The target is a sorbose-subfamily IIB component of the sugar phosphotransferase (PTS) system of Abiotrophia. Its binding site combines a largely nonpolar stretch of helix with neighbouring loops that offer polar side chains and exposed backbone.

Target sequence: MPTIEMARVDNRLIHGQISVRWCSKLEINTIIVINDALAQNKVQQGLLDMAVPDDYPTRYYSLQGAIDKLPNLSSDKKILLIFENIRDLQSIVAAGIKIPYINIGNLDMSPGKRHIAASTSLSQEEMDWLTSQAQSGTKVEVRRIPSEDATYEF

The starting design is a 69-residue minibinder that meets this site with two helices: QLDFPEARGMSPEEKERYIRELEKLVRDTAERIKEEFKAEGDDAEELIKTAEERERALIAAIREAVRAA

Computed backbone of the complex, before any changes:
Amino acid sequence: MPTIEMARVDNRLIHGQISVRWCSKLEINTIIVINDALAQNKVQQGLLDMAVPDDYPTRYYSLQGAIDKLPNLSSDKKILLIFENIRDLQSIVAAGIKIPYINIGNLDMSPGKRHIAASTSLSQEEMDWLTSQAQSGTKVEVRRIPSEDATYEF
Amino acid sequence: QLDFPEARGMSPEEKERYIRELEKLVRDTAERIKEEFKAEGDDAEELIKTAEERERALIAAIREAVRAA
């Protein structure tokens, strides 16, 4: 059983130095991007790989692939999970994967959402779900990089 | 290991046009990534060099895989 250190939700997925700073802070040795469309698109995976140093091996799983594979990964893996949106994260949590820390990065404004921090917009449904995770003991916050303060705490 | 099943049956001219479309996507993405490294305010020279190396490698892999399809 590996250690999942954090799940980050960011519409840009992997982002260069932000990913490096989180991986360094949390002593990550494996990045896993969980996204159905991306899991089937090797060109787009190559595009994302341009943003990640060689130090942090990156894997690309579908939602179902993550549900099947995560429990069986080696116990020496320390994993950063990356999601494009909260809905995909919700699917993984609903499948019984335990996530001790949810970090919210850039989530663009769209109809039905409101700004809760400068680069983070959430619907009321998303706010309620994140709050319920925090009430269950999960660390949940909006935070760009480890050296900056959280801009919102749930 | 890239695979382009959508390129099977394309003429050589159609394959070259498809390669140019994919190369443009790769180059545009690499430029965006390099701008983001610069905007983070850190010395990003090594990250930019790595991104450029990966850009070239991805373009080469695309050309090979599409032509071979």
């Amino acid at each position: 059983m590996p250690t999942i250190e954090m799940a980050r939700v960011d519409n840009r997925l992997i982002h260069g130095q932000i990913s490096v700073r989180w991986c360094s802070k949390l002593e990550i040795n494996t990045i896993i991007v969980i996204n159905d469309a991306l899991a089937q698109n090797k060109v787009q995976q190559g595009l994302l790989d341009m943003a990640v140093p060689d130090d942090y091996p990156t894997r690309y799983y579908s939602l179902q692939g993550a549900i099947d594979k995560l429990p069986n990964l080696s116990s020496d893996k320390k994993i950063l999970l990356i999601f494009e949106n909260i809905r995909d994260l919700q699917s993984i949590v609903a499948a019984g994967i335990k996530i001790p820390y949810i970090n919210i990065g850039n989530l663009d404004m769209s109809p039905g959402k409101r700004h809760i921090a400068a680069s983070t917009s959430l619907s009321q449904e998303e706010m309620d779900w994140l709050t319920s995770q925090a009430q269950s003991g999960t660390k949940v916050e909006v935070r760009r990089i480890p050296s900056e303060d959280a801009t919102y705490e749930f | 290991q890239l695979d382009f099943p959508e390129a099977r049956g394309m003429s050589p001219e159609e394959k070259e046009r498809y390669i140019r479309e994919l190369e443009k996507l790769v180059r545009d993405t690499a430029e965006r990534i390099k701008e983001e490294f610069k905007a983070e305010g850190d010395d990003a020279e090594e990250l930019i060099k790595t991104a450029e190396e990966r850009e070239r490698a991805l373009i080469a892999a695309i050309r090979e895989a599409v032509r071979a399809a």

All structures and binding effects here are computed, not measured. Each mutant is made from the best design so far and judged against it.

With alanine in place of the binder's Arg54 and valine in place of Ile62, the first mutant is predicted to bind much less strongly. Arg54 forms a salt bridge with target Asp54 and hydrogen bonds to the backbone of target Asp49 and Val52, while Ile62 rests on target Val43. The mutant has no reliable bound structure. Alanine can make none of arginine's polar links, a likely cause, though the edits are not separated.

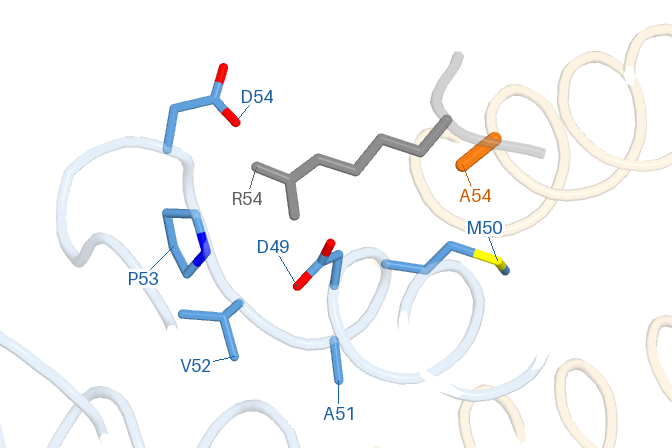
Alanine in place of Arg54 near target Asp49, Val52 and Asp54, with the old side chain gray, the new one orange and target residues blue. Only one of the repeated predictions is pictured each time, with dashes for its possible hydrogen bonds; some don't hold up in repeat predictions, and the text doesn't count them.

The predicted effect of tyrosine in place of Phe37 with leucine in place of Arg54 is a large reduction in binding. Phe37 normally lies against target Ala51, but the mutant cannot be placed with confidence. Leucine offers bulk without charge or side-chain hydrogen bonds, and tyrosine adds a hydroxyl at a nonpolar contact. Either could be responsible.

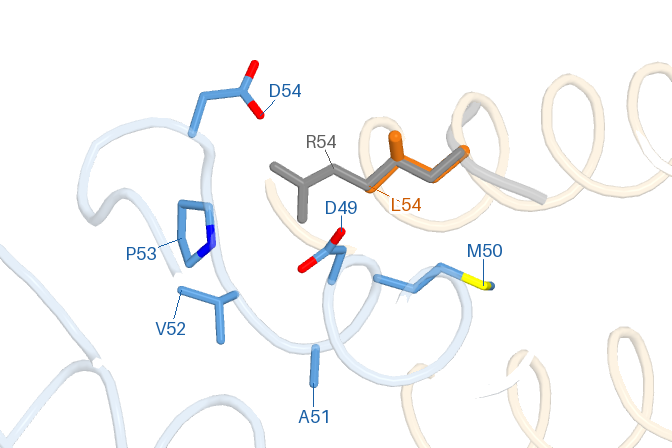
Leucine in place of Arg54, with target Asp49 through Asp54.

Lysine in place of Glu36 probably loosens binding. The glutamate touches target His15 and hydrogen bonds to it, whereas the lysine mutant has no dependable binding mode. An acid is a natural partner for histidine, and a positive amine presumably suits it less well.

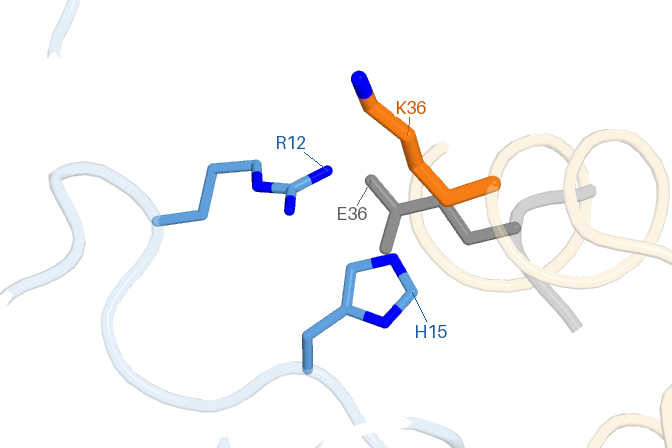
Lysine in place of Glu36, with target Arg12 and His15.

The mutant with glutamate in place of Leu2 and asparagine in place of the binder's Asp43 is predicted to bind more tightly, and both edits are carried forward. Leu2 lies against target Lys42, but neither new side chain touches the target steadily, nor does the original Asp43. The contacts do not explain the gain.

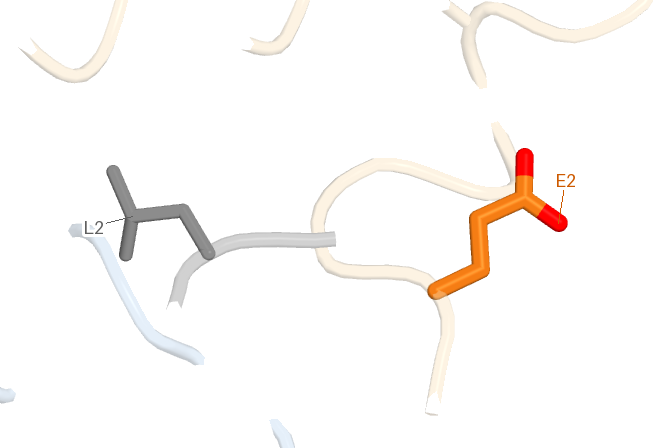
Glutamate in place of Leu2, with the old binder laid onto the new pose and no target residue near enough to draw.

Once lysine is introduced in place of the binder's Leu47, the modelled interaction weakens. Leucine fits against target Gln17 and Pro53, whereas lysine only grazes Gln17, and binder Val26 also loses touch with target Met50. A branched, nonpolar side chain seems to fill this space better than a flexible, charged one.

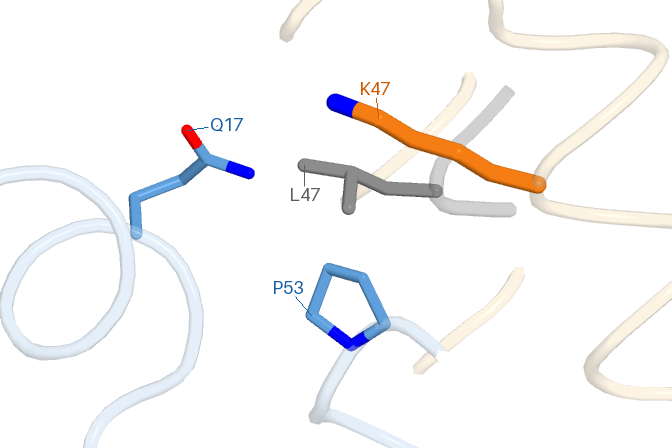
Lysine in place of binder Leu47, with target Gln17 and Pro53.

Phenylalanine in place of Leu22 with glutamine in place of Glu40 appears, in the prediction, to bind less strongly. Position 22 touches target Val43 either way. Glutamine keeps the contact with target Gln17 but loses the salt bridge to target Arg144. The missing charge is the likelier cause, although the larger ring may contribute.

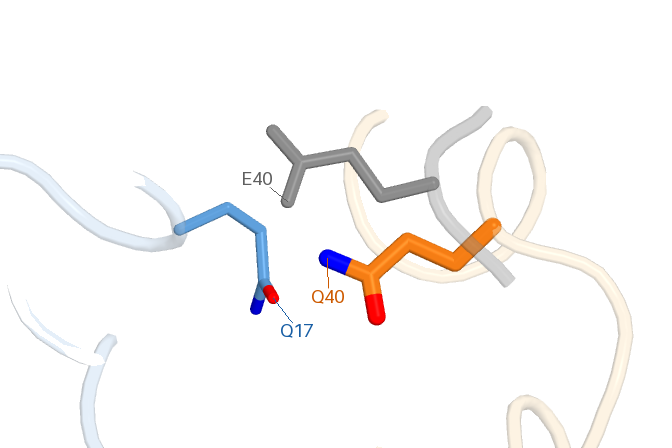
Glutamine in place of Glu40 beside target Gln17, with the old binder laid onto the new pose.

The computed effect of threonine in place of the binder's Asn43 is a reduction in binding. Neither residue makes steady contact with the target, so the interface gives no explanation. The preferred shape of this binder loop may be involved.

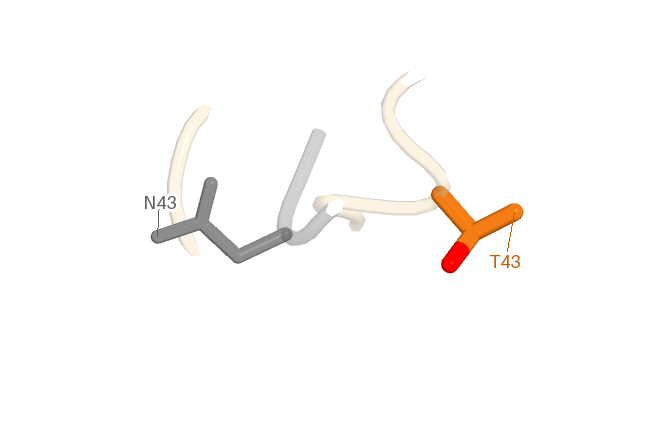
Threonine in place of Asn43, with the old binder laid onto the new pose and no target residue within drawing range.

Aspartate in place of Glu40 is expected to bind far more tightly, and this mutant becomes the best design so far. Aspartate keeps the salt bridge to target Arg144 and the contact with Gln17. It adds contact with target Gly16, a hydrogen bond to the backbone of Gln17, and another from its own backbone to target Arg21. Shorter by one methylene group, it apparently seats the same charge more snugly against the loop. The gain comes even though binder Ile62 leaves target Val43 and binder Glu53 approaches the like charge of target Asp54.

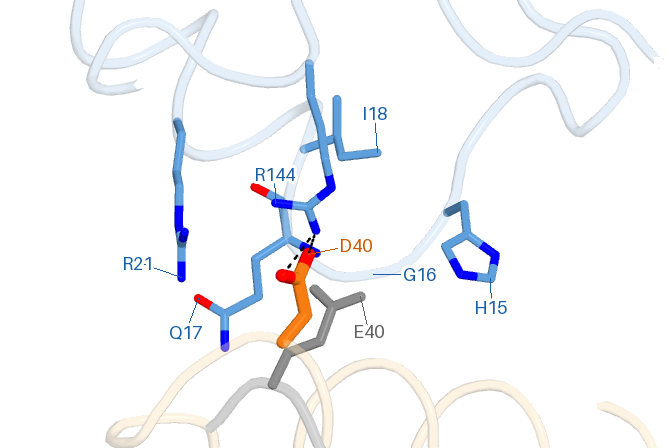
Aspartate in place of Glu40, with target Gly16, Gln17, Arg21 and Arg144.

The mutant with glutamate in place of the binder's Leu47 and phenylalanine in place of Leu58 is predicted to bind much less tightly. Phenylalanine adds target Val43 and Met50 to leucine's contacts with target Gly46 and Leu47. Glutamate, however, lets go of target Gln17 and Pro53, while binder Phe37 loses target Gln17 and Ala51, and binder Ala30 loses target Met50. Both charges have now fared poorly at binder position 47, although here the bulky ring may also shift the helices.

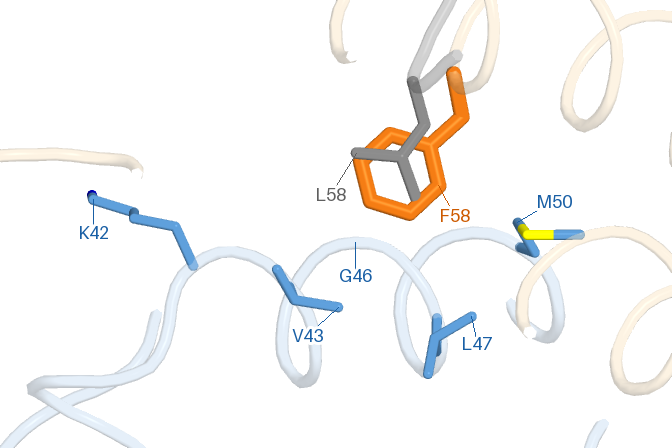
Phenylalanine in place of Leu58, with target Val43, Gly46, Leu47 and Met50.

With leucine in place of Glu55, the predicted interaction weakens sharply. Glutamate lies against target Met50, a contact that leucine might seem to suit, yet no trustworthy complex emerges. That contact alone does not explain the loss. Perhaps the position needs a carbon stem for packing and a polar tip facing water.

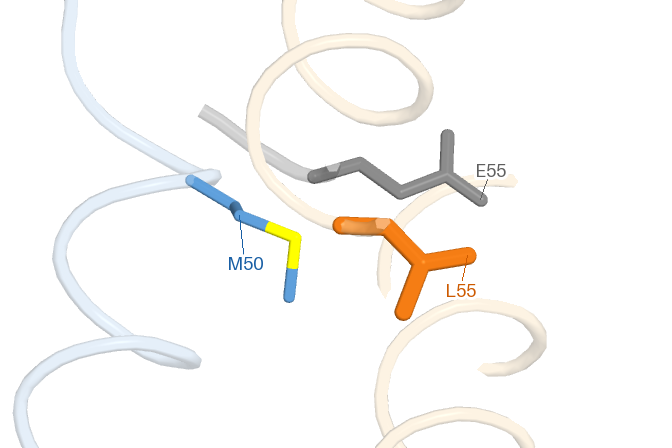
Leucine in place of Glu55, beside target Met50.

The mutant carrying serine in place of Leu25 and glutamine in place of Glu36 seems, by computation, to bind far less strongly. Leu25 covers part of target Leu47 and Glu36 touches target His15, but how the mutant would sit is uncertain. Serine removes nonpolar surface and glutamine removes a charge, and their effects cannot be told apart.

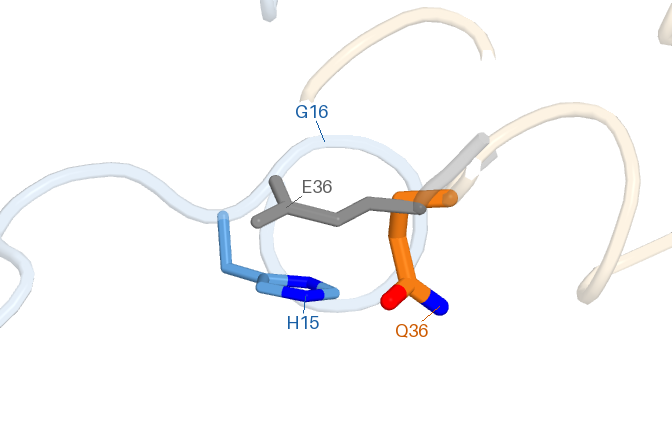
Glutamine in place of Glu36, with target His15 and Gly16.

The predicted effect of valine in place of Thr29 with tryptophan in place of Phe37 is a large reduction in binding. Valine keeps threonine's contacts with target Leu47 and Met50. Tryptophan retains target Ala51 but loses Gly16 and the backbone hydrogen bond to Gln17. Binder Glu36 also leaves target His15, and Asp40 loses its Gly16 contact and its bond to the Gln17 backbone. This suggests that the larger ring pries the helix from the loop, though valine is not tested alone.

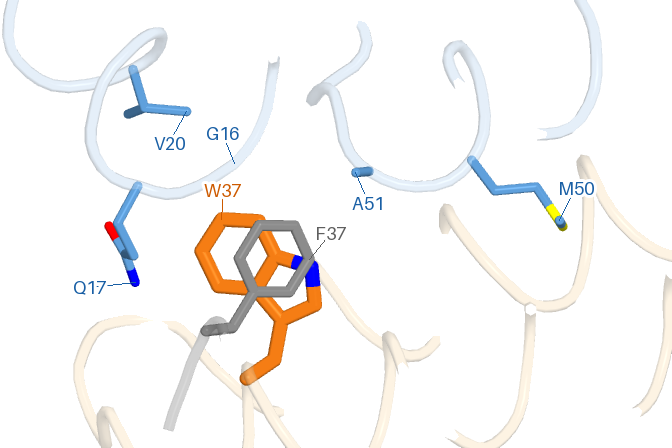
Tryptophan in place of Phe37, with target Gly16, Gln17 and Ala51.

Glycine in place of Ala44 with glutamine in place of Arg54 probably makes binding much looser. Glycine gives up a faint contact with target Gln17 and may destabilize its helix. Glutamine hydrogen bonds to target Asp54 and the Asp49 backbone, but loses the salt bridge and the bond to Val52. Binder Val26 and Thr29 also part from target Met50, and Glu36 from target His15. Arginine's charge and reach seem hard to replace, though every replacement has come with a second edit.

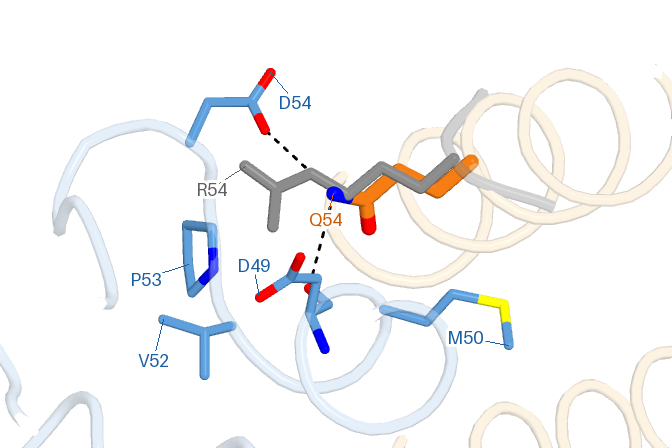
Glutamine in place of Arg54, with target Asp49, Met50, Val52 and Asp54.

The mutant with phenylalanine in place of Leu25 and lysine in place of Glu55 is predicted to bind much less tightly. The original residues rest on target Leu47 and Met50, respectively, and the new pair yields no convincing complex. The ring may crowd its neighbours, or the reversed charge may be unwelcome. Since lysine also has a carbon stem and a polar tip, those features may not be enough at position 55.

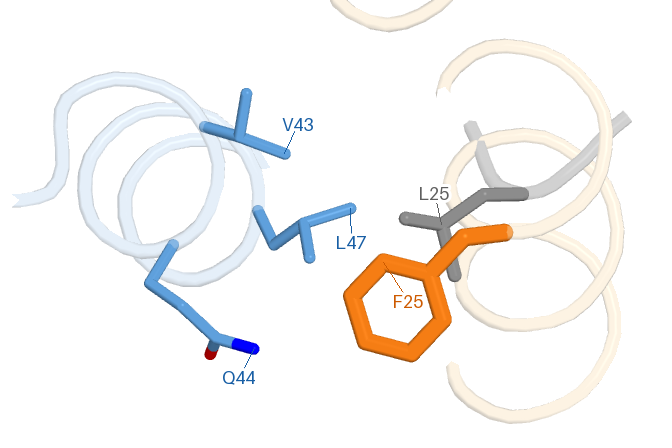
Phenylalanine in place of Leu25, with target Val43, Gln44 and Leu47.

Once leucine is put in place of Glu2 and histidine in place of Thr50, the modelled interaction strengthens, and both edits are kept. Leucine regains its contact with target Lys42. Threonine only brushes target Val52 and Asp54, whereas histidine settles against target Pro53, although binder Arg54 loses its bond to the Val52 backbone. Flat rings often pack well on proline, and an earlier gain came with Leu2 removed, so histidine is a plausible but unproven source of this one.

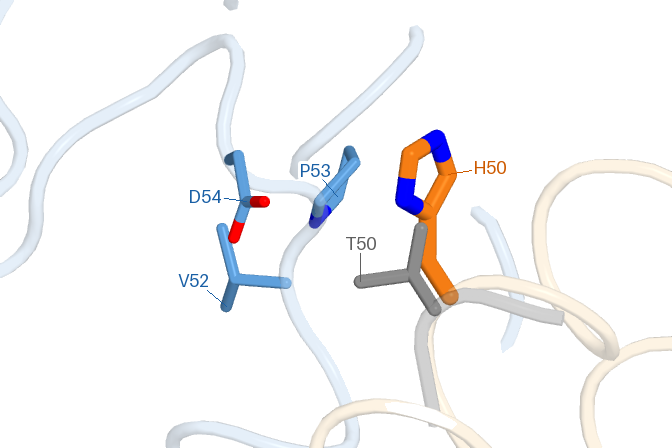
Histidine in place of Thr50, with target Val52, Pro53 and Asp54.

Tyrosine in place of Phe37, this time alone, is predicted to bind far less strongly. It gains a hydrogen bond to the backbone of target Ala51 and touches Gln17, but loses the packing on Gly16 and Ala51 and the backbone bond to Gln17. Binder Asp40 loses its contact with target Gly16 and its hydrogen bonds to Gln17 and Arg21. As with tryptophan, a larger side chain seems to displace a network that one new bond cannot repay.

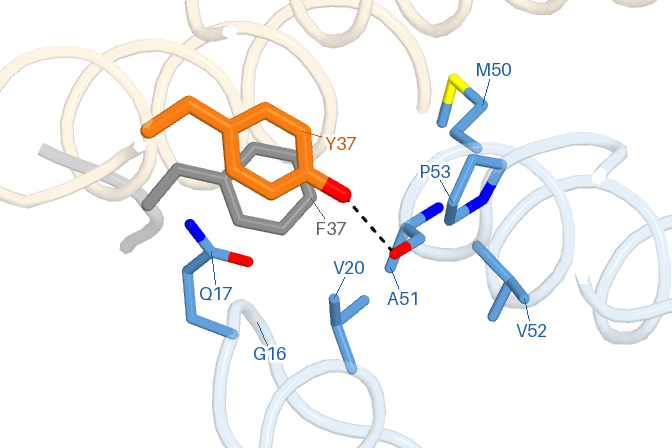
Tyrosine in place of Phe37, with target Gly16, Gln17 and Ala51.

The best design overall carries aspartate in place of Glu40, asparagine in place of Asp43 and histidine in place of Thr50, with Leu2 restored. Its modelled interface is confident, and it is predicted to bind far better than the starting design.

Final sequence: QLDFPEARGMSPEEKERYIRELEKLVRDTAERIKEEFKADGDNAEELIKHAEERERALIAAIREAVRAA

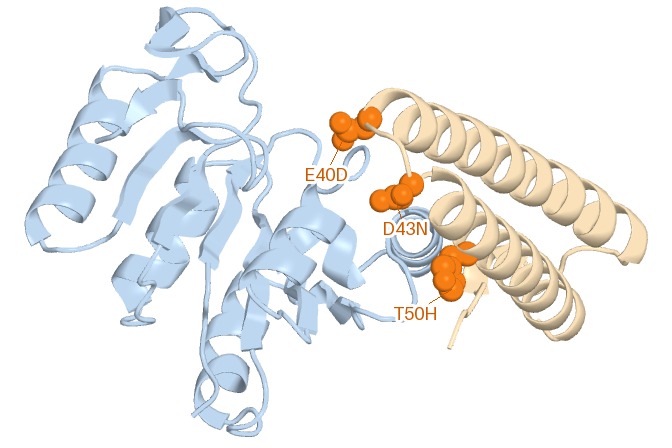
The whole final complex, with the target pale blue, the binder pale orange and side chains that differ from the start as orange spheres.

The predictions favor a binder that covers target Leu47, Met50 and Ala51 with mostly nonpolar side chains, here the binder's Leu25, Val26, Thr29, Ala30, Ile33 and Leu58. At the loop bearing target His15, Gly16 and Gln17, they favor glutamate at binder position 36, phenylalanine at 37 and, most clearly, aspartate at 40, which also pairs with target Arg144. Around target Pro53 and Asp54, they favor leucine at binder position 47, arginine at 54 and probably histidine at 50. Glu55 and the loop residue Asn43 are also best kept, for reasons the contacts leave unclear.

The changes to avoid are a larger ring at binder position 37, a charge at 47, leucine at 55 and loss of the native charge at 36, 40 or 54, though several of these warnings rest on paired edits. An added contact is not expected to help if it disturbs the close fit of Phe37 and Asp40 against the target's loop.